# Nanobody variants against a bacterial damage-inducible protein

The target was a bacterial damage-inducible protein: MRSIRYSTKFKKNLELMIRRGKDVETIKVVIAALAEGRMLDRKYKDHALTGNFVGFRDCHIEPDWILIYRIEDEILYLEKTGTHSDLFR

The starting nanobody, numbered sequentially along its chain, was: QLQLVETGGGLVKPGGSLRLSCVVSGFTSRFYTLAWVRQAPGKELEWVSSIDSLVGATYYEDSVKGRFTISTDNAKNTLYLQMSSLKPEDTAVYYCARDDDTDGVFDYWGQGTQVTVSS

Folding the sequences together gives this model.
């Protein structure tokens, strides 16, 4: 079981998504799987980022709900979450 | 404002079981860690177990793995530690503690409850 660290941005991002009516249980399922080291279902489109973002991973909680995370030294870092517009604008 | 109150300590024989409870009041965030920390006579504080507030991930010190179970009941704002296969070396004052910033620093502590394992 990996330790979980919540960035300040992630905390604000998740509160915003919840205010928008997103179901927090959906992202909890994904976070739990990542913390346990389980493989994500293909529907989450989990993949490594490249270039200046080497070391980060992107997965889709929903088609337009993204989680940006990284894993280092058995720690799961939750960095950002939100829509494509929120995160890549 | 934030208060942690432990109960459930007592005297138990080796191999016995005990469940500790900690009522937590004054929640301000969905992002926190709750933990059990113990102090044996003449020894330093020792982290025992933690549970994450968001996903419920649980963590255990190696010597208690398989014997202790940490859990929460959010409807009752209560943290539990189910202890089984108790050993004399588990004798300690058990504290519940809370880390609001998830940075590994416990900001709030209860008063403690005594657990004594003696034949």
């Amino acid at each position: 079981m990996r330790s979980i660290r919540y960035s300040t941005k992630f905390k604000k991002n998740l509160e915003l998504m919840i205010r928008r009516g997103k179901d927090v249980e959906t992202i909890k399922v994904v976070i739990a799987a990542l913390a346990e080291g389980r493989m994500l279902d293909r529907k989450y489109k989990d993949h490594a980022l490249t270039g200046n973002f080497v070391g980060f991973r992107d997965c889709h909680i929903e088609p337009d709900w993204i989680l940006i995370y990284r894993i280092e030294d058995e720690i799961l870092y939750l960095e950002k979450t939100g829509t494509h517009s929120d995160l890549f604008r | 404002q934030l208060q942690l109150v432990e109960t459930g300590g007592g005297l138990v024989k080796p191999g016995g079981s005990l469940r500790l409870s900690c009522v937590v009041s004054g929640f301000t965030s969905r992002f926190y860690t709750l933990a059990w920390v113990r102090q044996a006579p003449g020894k330093e504080l020792e982290w025992v177990s933690s549970i994450d507030s968001l996903v419920g991930a649980t963590y255990y010190e190696d010597s208690v793995k398989g014997r202790f179970t940490i859990s929460t009941d959010n409807a009752k704002n209560t943290l539990y530690l189910q202890m089984s296969s108790l050993k004399p070396e588990d004798t300690a004052v058990y504290y519940c503690a809370r880390d609001d910033d998830t940075d590994g620093v416990f900001d709030y502590w209860g008063q403690g409850t005594q657990v004594t394992v003696s034949s």

All structures and binding outcomes described here were predicted, not measured.

1. The first candidate carried F31L in CDR1, and predicted affinity fell sharply against the starting design. The binder's F31 had rested against target Y6, on a strand, and K11, L14 and E15, on a helix. With leucine, the nanobody could not be placed reliably. The broad aromatic ring probably bridged strand and helix in a way the smaller side chain could not.

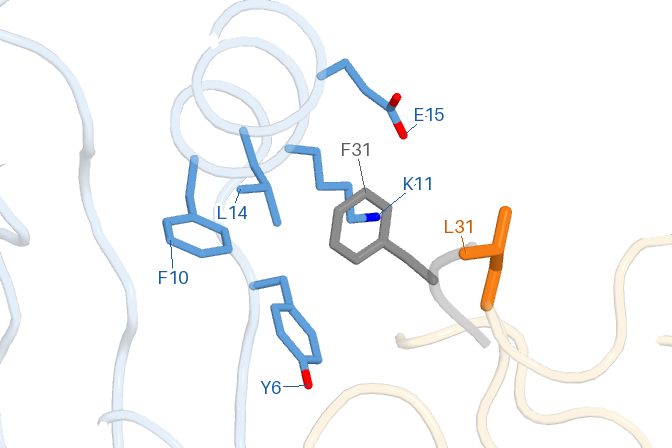
F31L is overlaid on the earlier pose, with the old side chain in gray, the new one in orange, and target Y6, F10, K11, L14 and E15 in blue. These views use one predicted model apiece and draw its polar contacts as dashes; the text counts only contacts that most of the models share.

2. R30E, also in CDR1, was predicted to diminish binding. The arginine had formed a salt bridge with target E15 and lain against target I18, whereas the glutamate variant had no dependable binding position. Replacing an attractive pair with two negative charges was a likely cause.

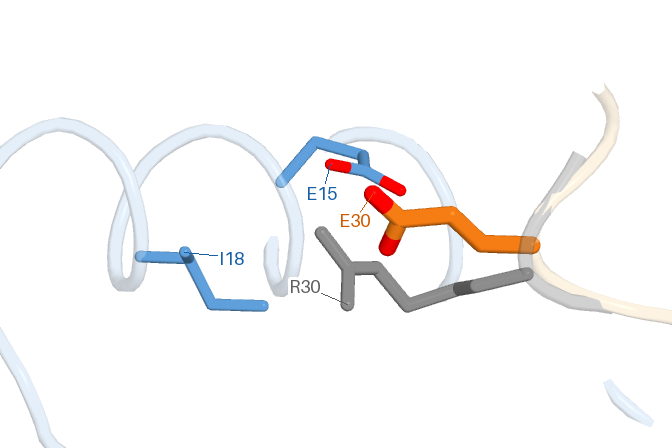
R30E is overlaid on the earlier pose beside target E15 and I18.

3. With D101L in CDR3, predicted affinity rose, and this candidate became the best design so far. Both aspartate and leucine only grazed target K11, so the contacts did not explain the gain.

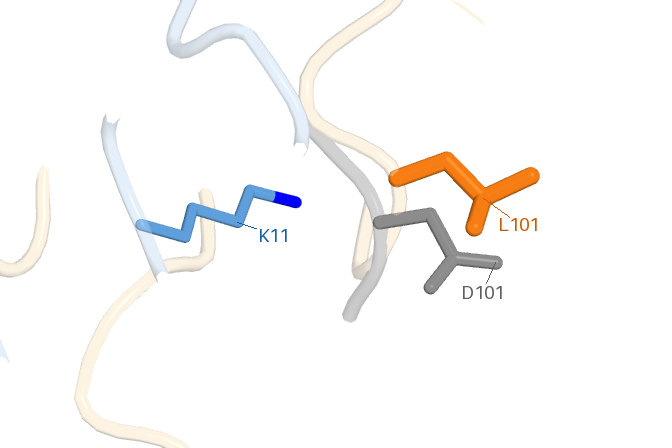
D101L is shown with target K11.

4. R30I, made on the D101L design, gave much lower predicted affinity. Arginine had again paired with target E15 and touched I18, and no trustworthy complex emerged with isoleucine. A hydrophobic side chain might seem a match for target I18, but it apparently could not replace the charge and reach of arginine.

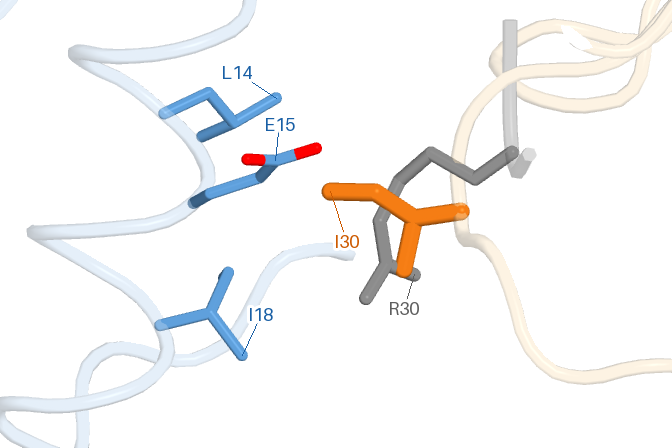
R30I is shown with target L14, E15 and I18.

5. The CDR2 edit A57I was predicted to boost binding and was carried forward with D101L. Like alanine, isoleucine lay against target M1, and the backbone of binder L54 gained a hydrogen bond to target K28. The larger nonpolar side chain may have fitted the methionine better and helped settle the loop.

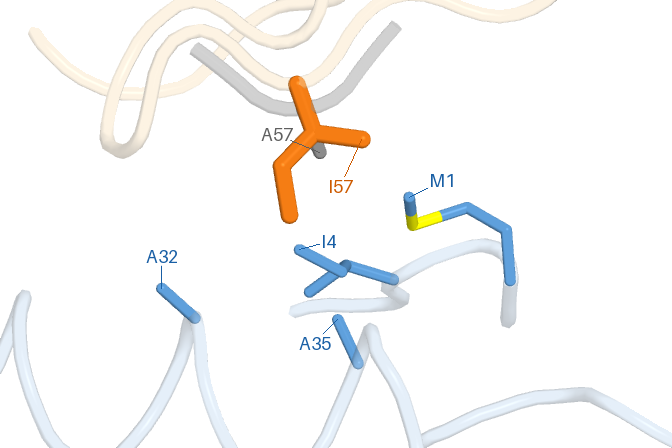
A57I is shown with target M1, I4, A32 and A35.

6. Predicted affinity decreased with R30P. Proline made no lasting contact with the target, giving up both the salt bridge to E15 and the contact with I18. Acidic, branched and cyclic replacements had now all fared worse than arginine, suggesting that the loss of its interactions was the common problem.

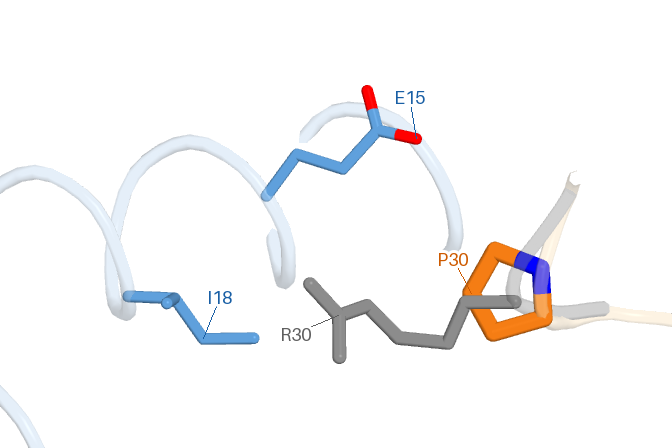
R30P is shown with target E15 and I18.

7. D52E in CDR2 left predicted affinity essentially unchanged and was not kept. Aspartate had touched target Y6 and formed a hydrogen bond with it. Glutamate did both and also reached target I4. The position seemed to tolerate an extra methylene when the carboxylate could still meet the tyrosine.

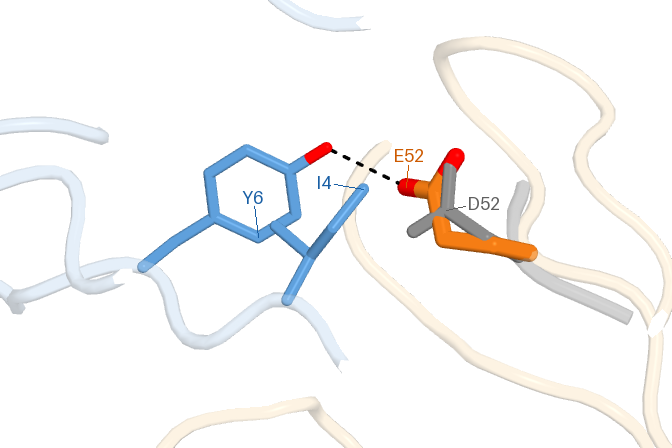
D52E is shown with target I4 and Y6.

8. The candidate with G104E in CDR3 had lower predicted affinity than the best design so far. Glycine had scarcely met target R5, while glutamate lay against it and formed a salt bridge. The new contacts thus did not account for the result. One possibility was that the loop needed the backbone freedom of glycine more than it needed an ion pair.

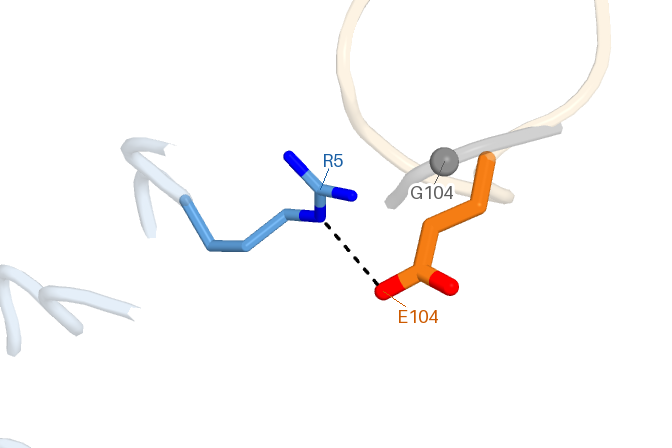
G104E is shown with target R5.

9. With F31V, predicted affinity fell steeply. In the best design so far, phenylalanine contacted target Y6, F10, K11, L14 and E15, of which valine kept only Y6 and K11. Binder L54 picked up a contact with target L14, but this evidently did not make up for a side chain too short to cover the helix.

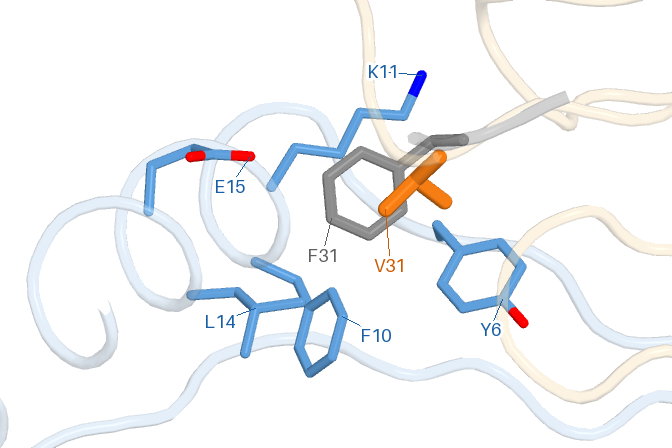
F31V is shown with target Y6, F10, K11, L14 and E15.

10. Y59L in CDR2 increased predicted affinity and joined A57I and D101L in the best design so far. Leucine kept the tyrosine's contacts with target M1, R2 and S3 but lost its hydrogen bond to the R2 backbone. Meanwhile, binder I57 gained contacts with target A35 and E36. The smaller residue may have let CDR2 sit closer to these helical residues, outweighing the lost bond.

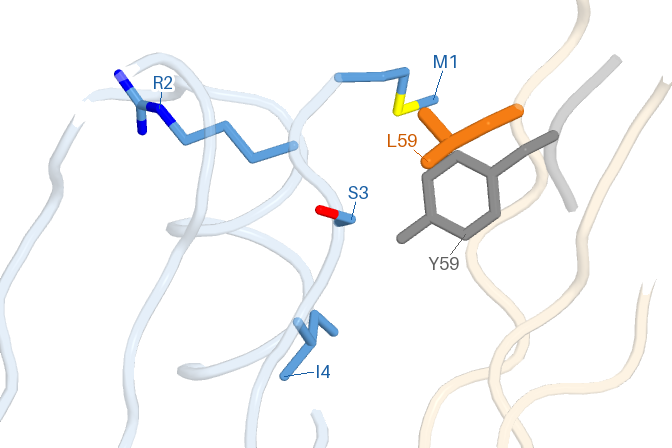
Y59L is shown with target M1, R2, S3 and I4.

11. L59F, at the same position, was predicted to diminish binding greatly. Phenylalanine still met target M1, R2 and S3, but binder I57 lost contact with target A35, and binder L101 and T102 lost their hydrogen bonds to target K11. Since leucine outperformed both tyrosine and phenylalanine, an aromatic ring here may have hindered the seating of the wider interface.

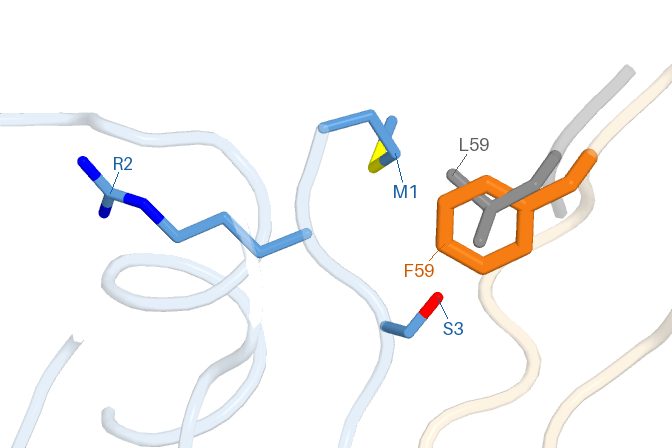
L59F is shown with target M1, R2 and S3.

12. Predicted affinity was far lower with D52M. Methionine touched target I4 and Y6, as aspartate did by this stage, but the hydrogen bond to Y6 disappeared and the nanobody shifted. Binder S29, F31 and T33 found new hydrogen bonds, while binder R30 lost its salt bridge and L54 lost its contact with target Y6 and its bond to target K28. Together with the tolerance of glutamate, this suggested that a carboxylate at position 52 helped hold the binder in register.

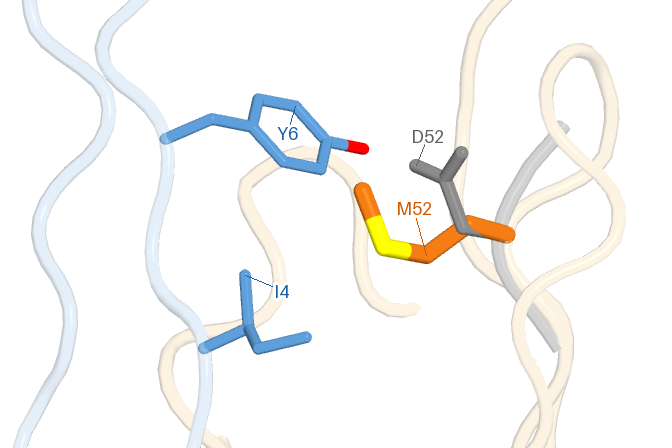
D52M is shown with target I4 and Y6, with the old binder overlaid on the new pose.

13. D103N in CDR3 brought a large decrease in predicted affinity. Aspartate and asparagine each only brushed target R5, so direct contacts offered no explanation. The edit removed a negative charge with little change in shape, and that charge may have supported the loop or attracted the arginine from a distance.

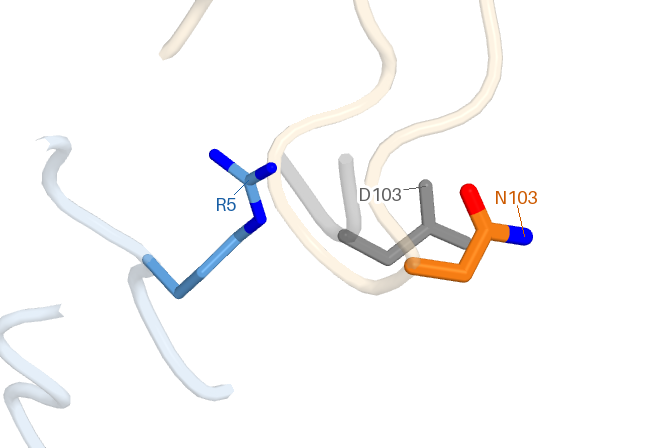
D103N is shown with target R5.

14. The CDR2 edit L54T lowered predicted affinity substantially. Leucine had lain against target Y6 and K28, with its backbone hydrogen-bonded to K28, but threonine retained only Y6. The nanobody moved, and although binder V55, G56 and I57 made new contacts, F31 came away from target Y6 and L14, and I57 left target M1. The longer nonpolar side chain probably helped maintain the orientation on which both CDR1 and CDR2 relied.

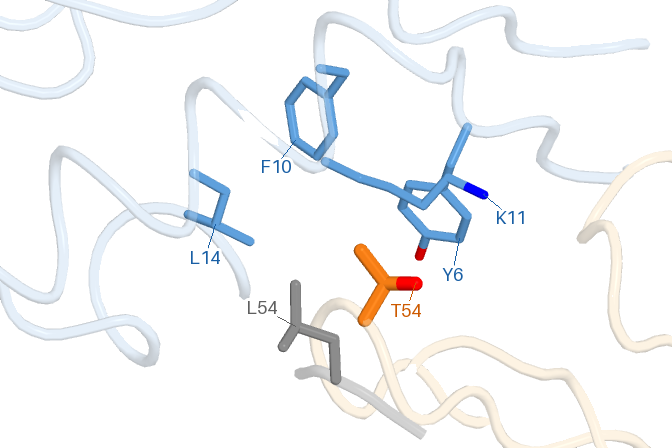
L54T is shown with target Y6, F10, K11 and L14, with the old binder overlaid on the new pose.

15. For T102S in CDR3, predicted affinity was much lower. Threonine had contacted target Y6 and K11, forming hydrogen bonds with the Y6 backbone and with K11. Serine still touched Y6 but made neither bond, despite its hydroxyl. Binder L101 also lost its bond to target K11, and binder I57 and L59 parted from target E36 and R2, respectively. The threonine methyl group may have served to orient the hydroxyl.

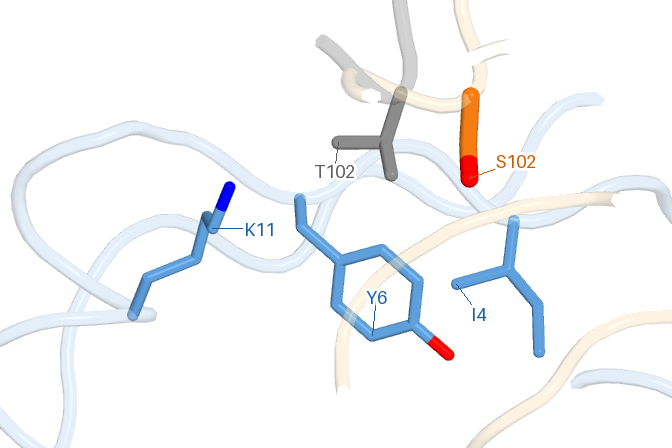
T102S is shown with target I4, Y6 and K11.

16. T102M also caused a large fall in predicted affinity. Methionine kept only the contact with target Y6, and the same contacts of binder I57 and L59 were lost. Neither a hydroxyl alone nor nonpolar bulk alone sufficed, which implied that the site favored the compact combination found in threonine.

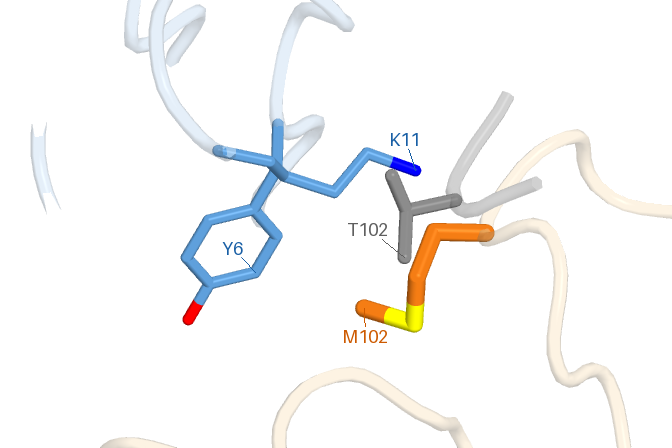
T102M is shown with target Y6 and K11.

17. F31L was tried again, now alongside A57I, Y59L and D101L, and predicted affinity decreased sharply. Leucine kept the phenylalanine's contacts with target Y6 and K11 but exchanged L14 for F10. Binder L54 and L101 lost their backbone hydrogen bonds to target K28 and K11, and binder I57 lost target E36. The gains elsewhere had apparently not made the ring dispensable.

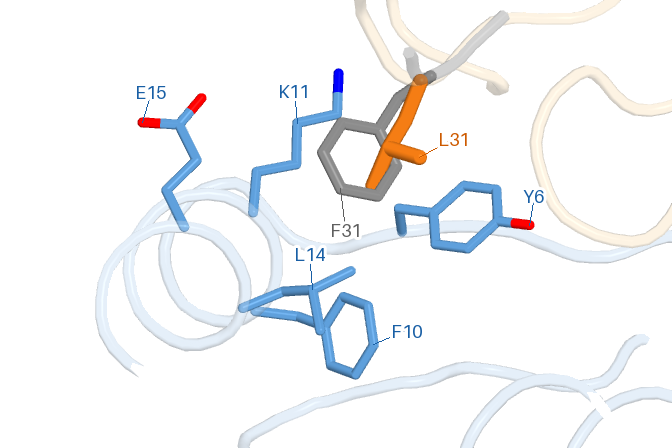
F31L is shown with target Y6, F10, K11, L14 and E15.

The best design overall was candidate 10, which carried A57I, Y59L and D101L. Its predicted affinity was far higher than that of the starting design, and its interface was modelled with moderate confidence.

Its sequence was: QLQLVETGGGLVKPGGSLRLSCVVSGFTSRFYTLAWVRQAPGKELEWVSSIDSLVGITLYEDSVKGRFTISTDNAKNTLYLQMSSLKPEDTAVYYCARDDLTDGVFDYWGQGTQVTVSS

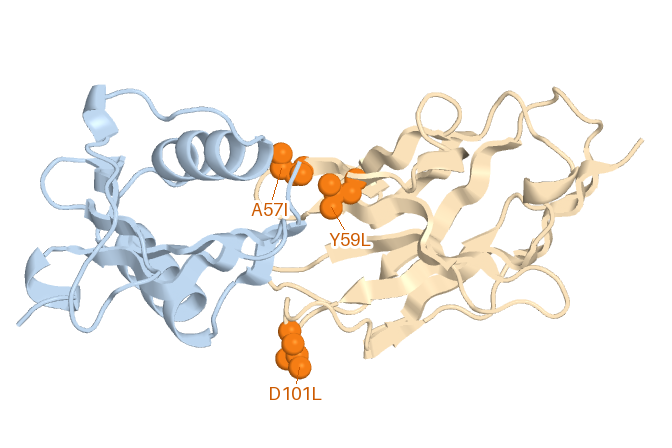
The final complex is shown with the target in pale blue, the binder in pale orange, and the side chains from A57I, Y59L and D101L as orange spheres.

The predictions favored a binder that engaged target Y6 and the nearby helix with all three CDRs. In CDR1, this meant arginine at 30 to pair with target E15 and phenylalanine at 31 to span target Y6, K11 and L14. In CDR2, it meant an acidic residue at 52 to hydrogen-bond with target Y6, followed by aliphatic side chains: leucine at 54 against target Y6 and K28, isoleucine at 57 against target M1, A35 and E36, and leucine at 59 along the target's N terminus. Binder V55 contacted target K28 and I31 but was never varied. In CDR3, the predictions preferred threonine at 102 for its bonds to target Y6 and K11 and, for less clear reasons, leucine at 101, aspartate at 103 and glycine at 104.

They disfavored replacing the binder's R30 or T102, shrinking F31 or L54, removing the charge at 52 or 103, and placing an aromatic ring at 59 or glutamate at 104. An added polar contact was no guarantee of higher predicted affinity, and several large decreases came with contacts lost well beyond the edited residue.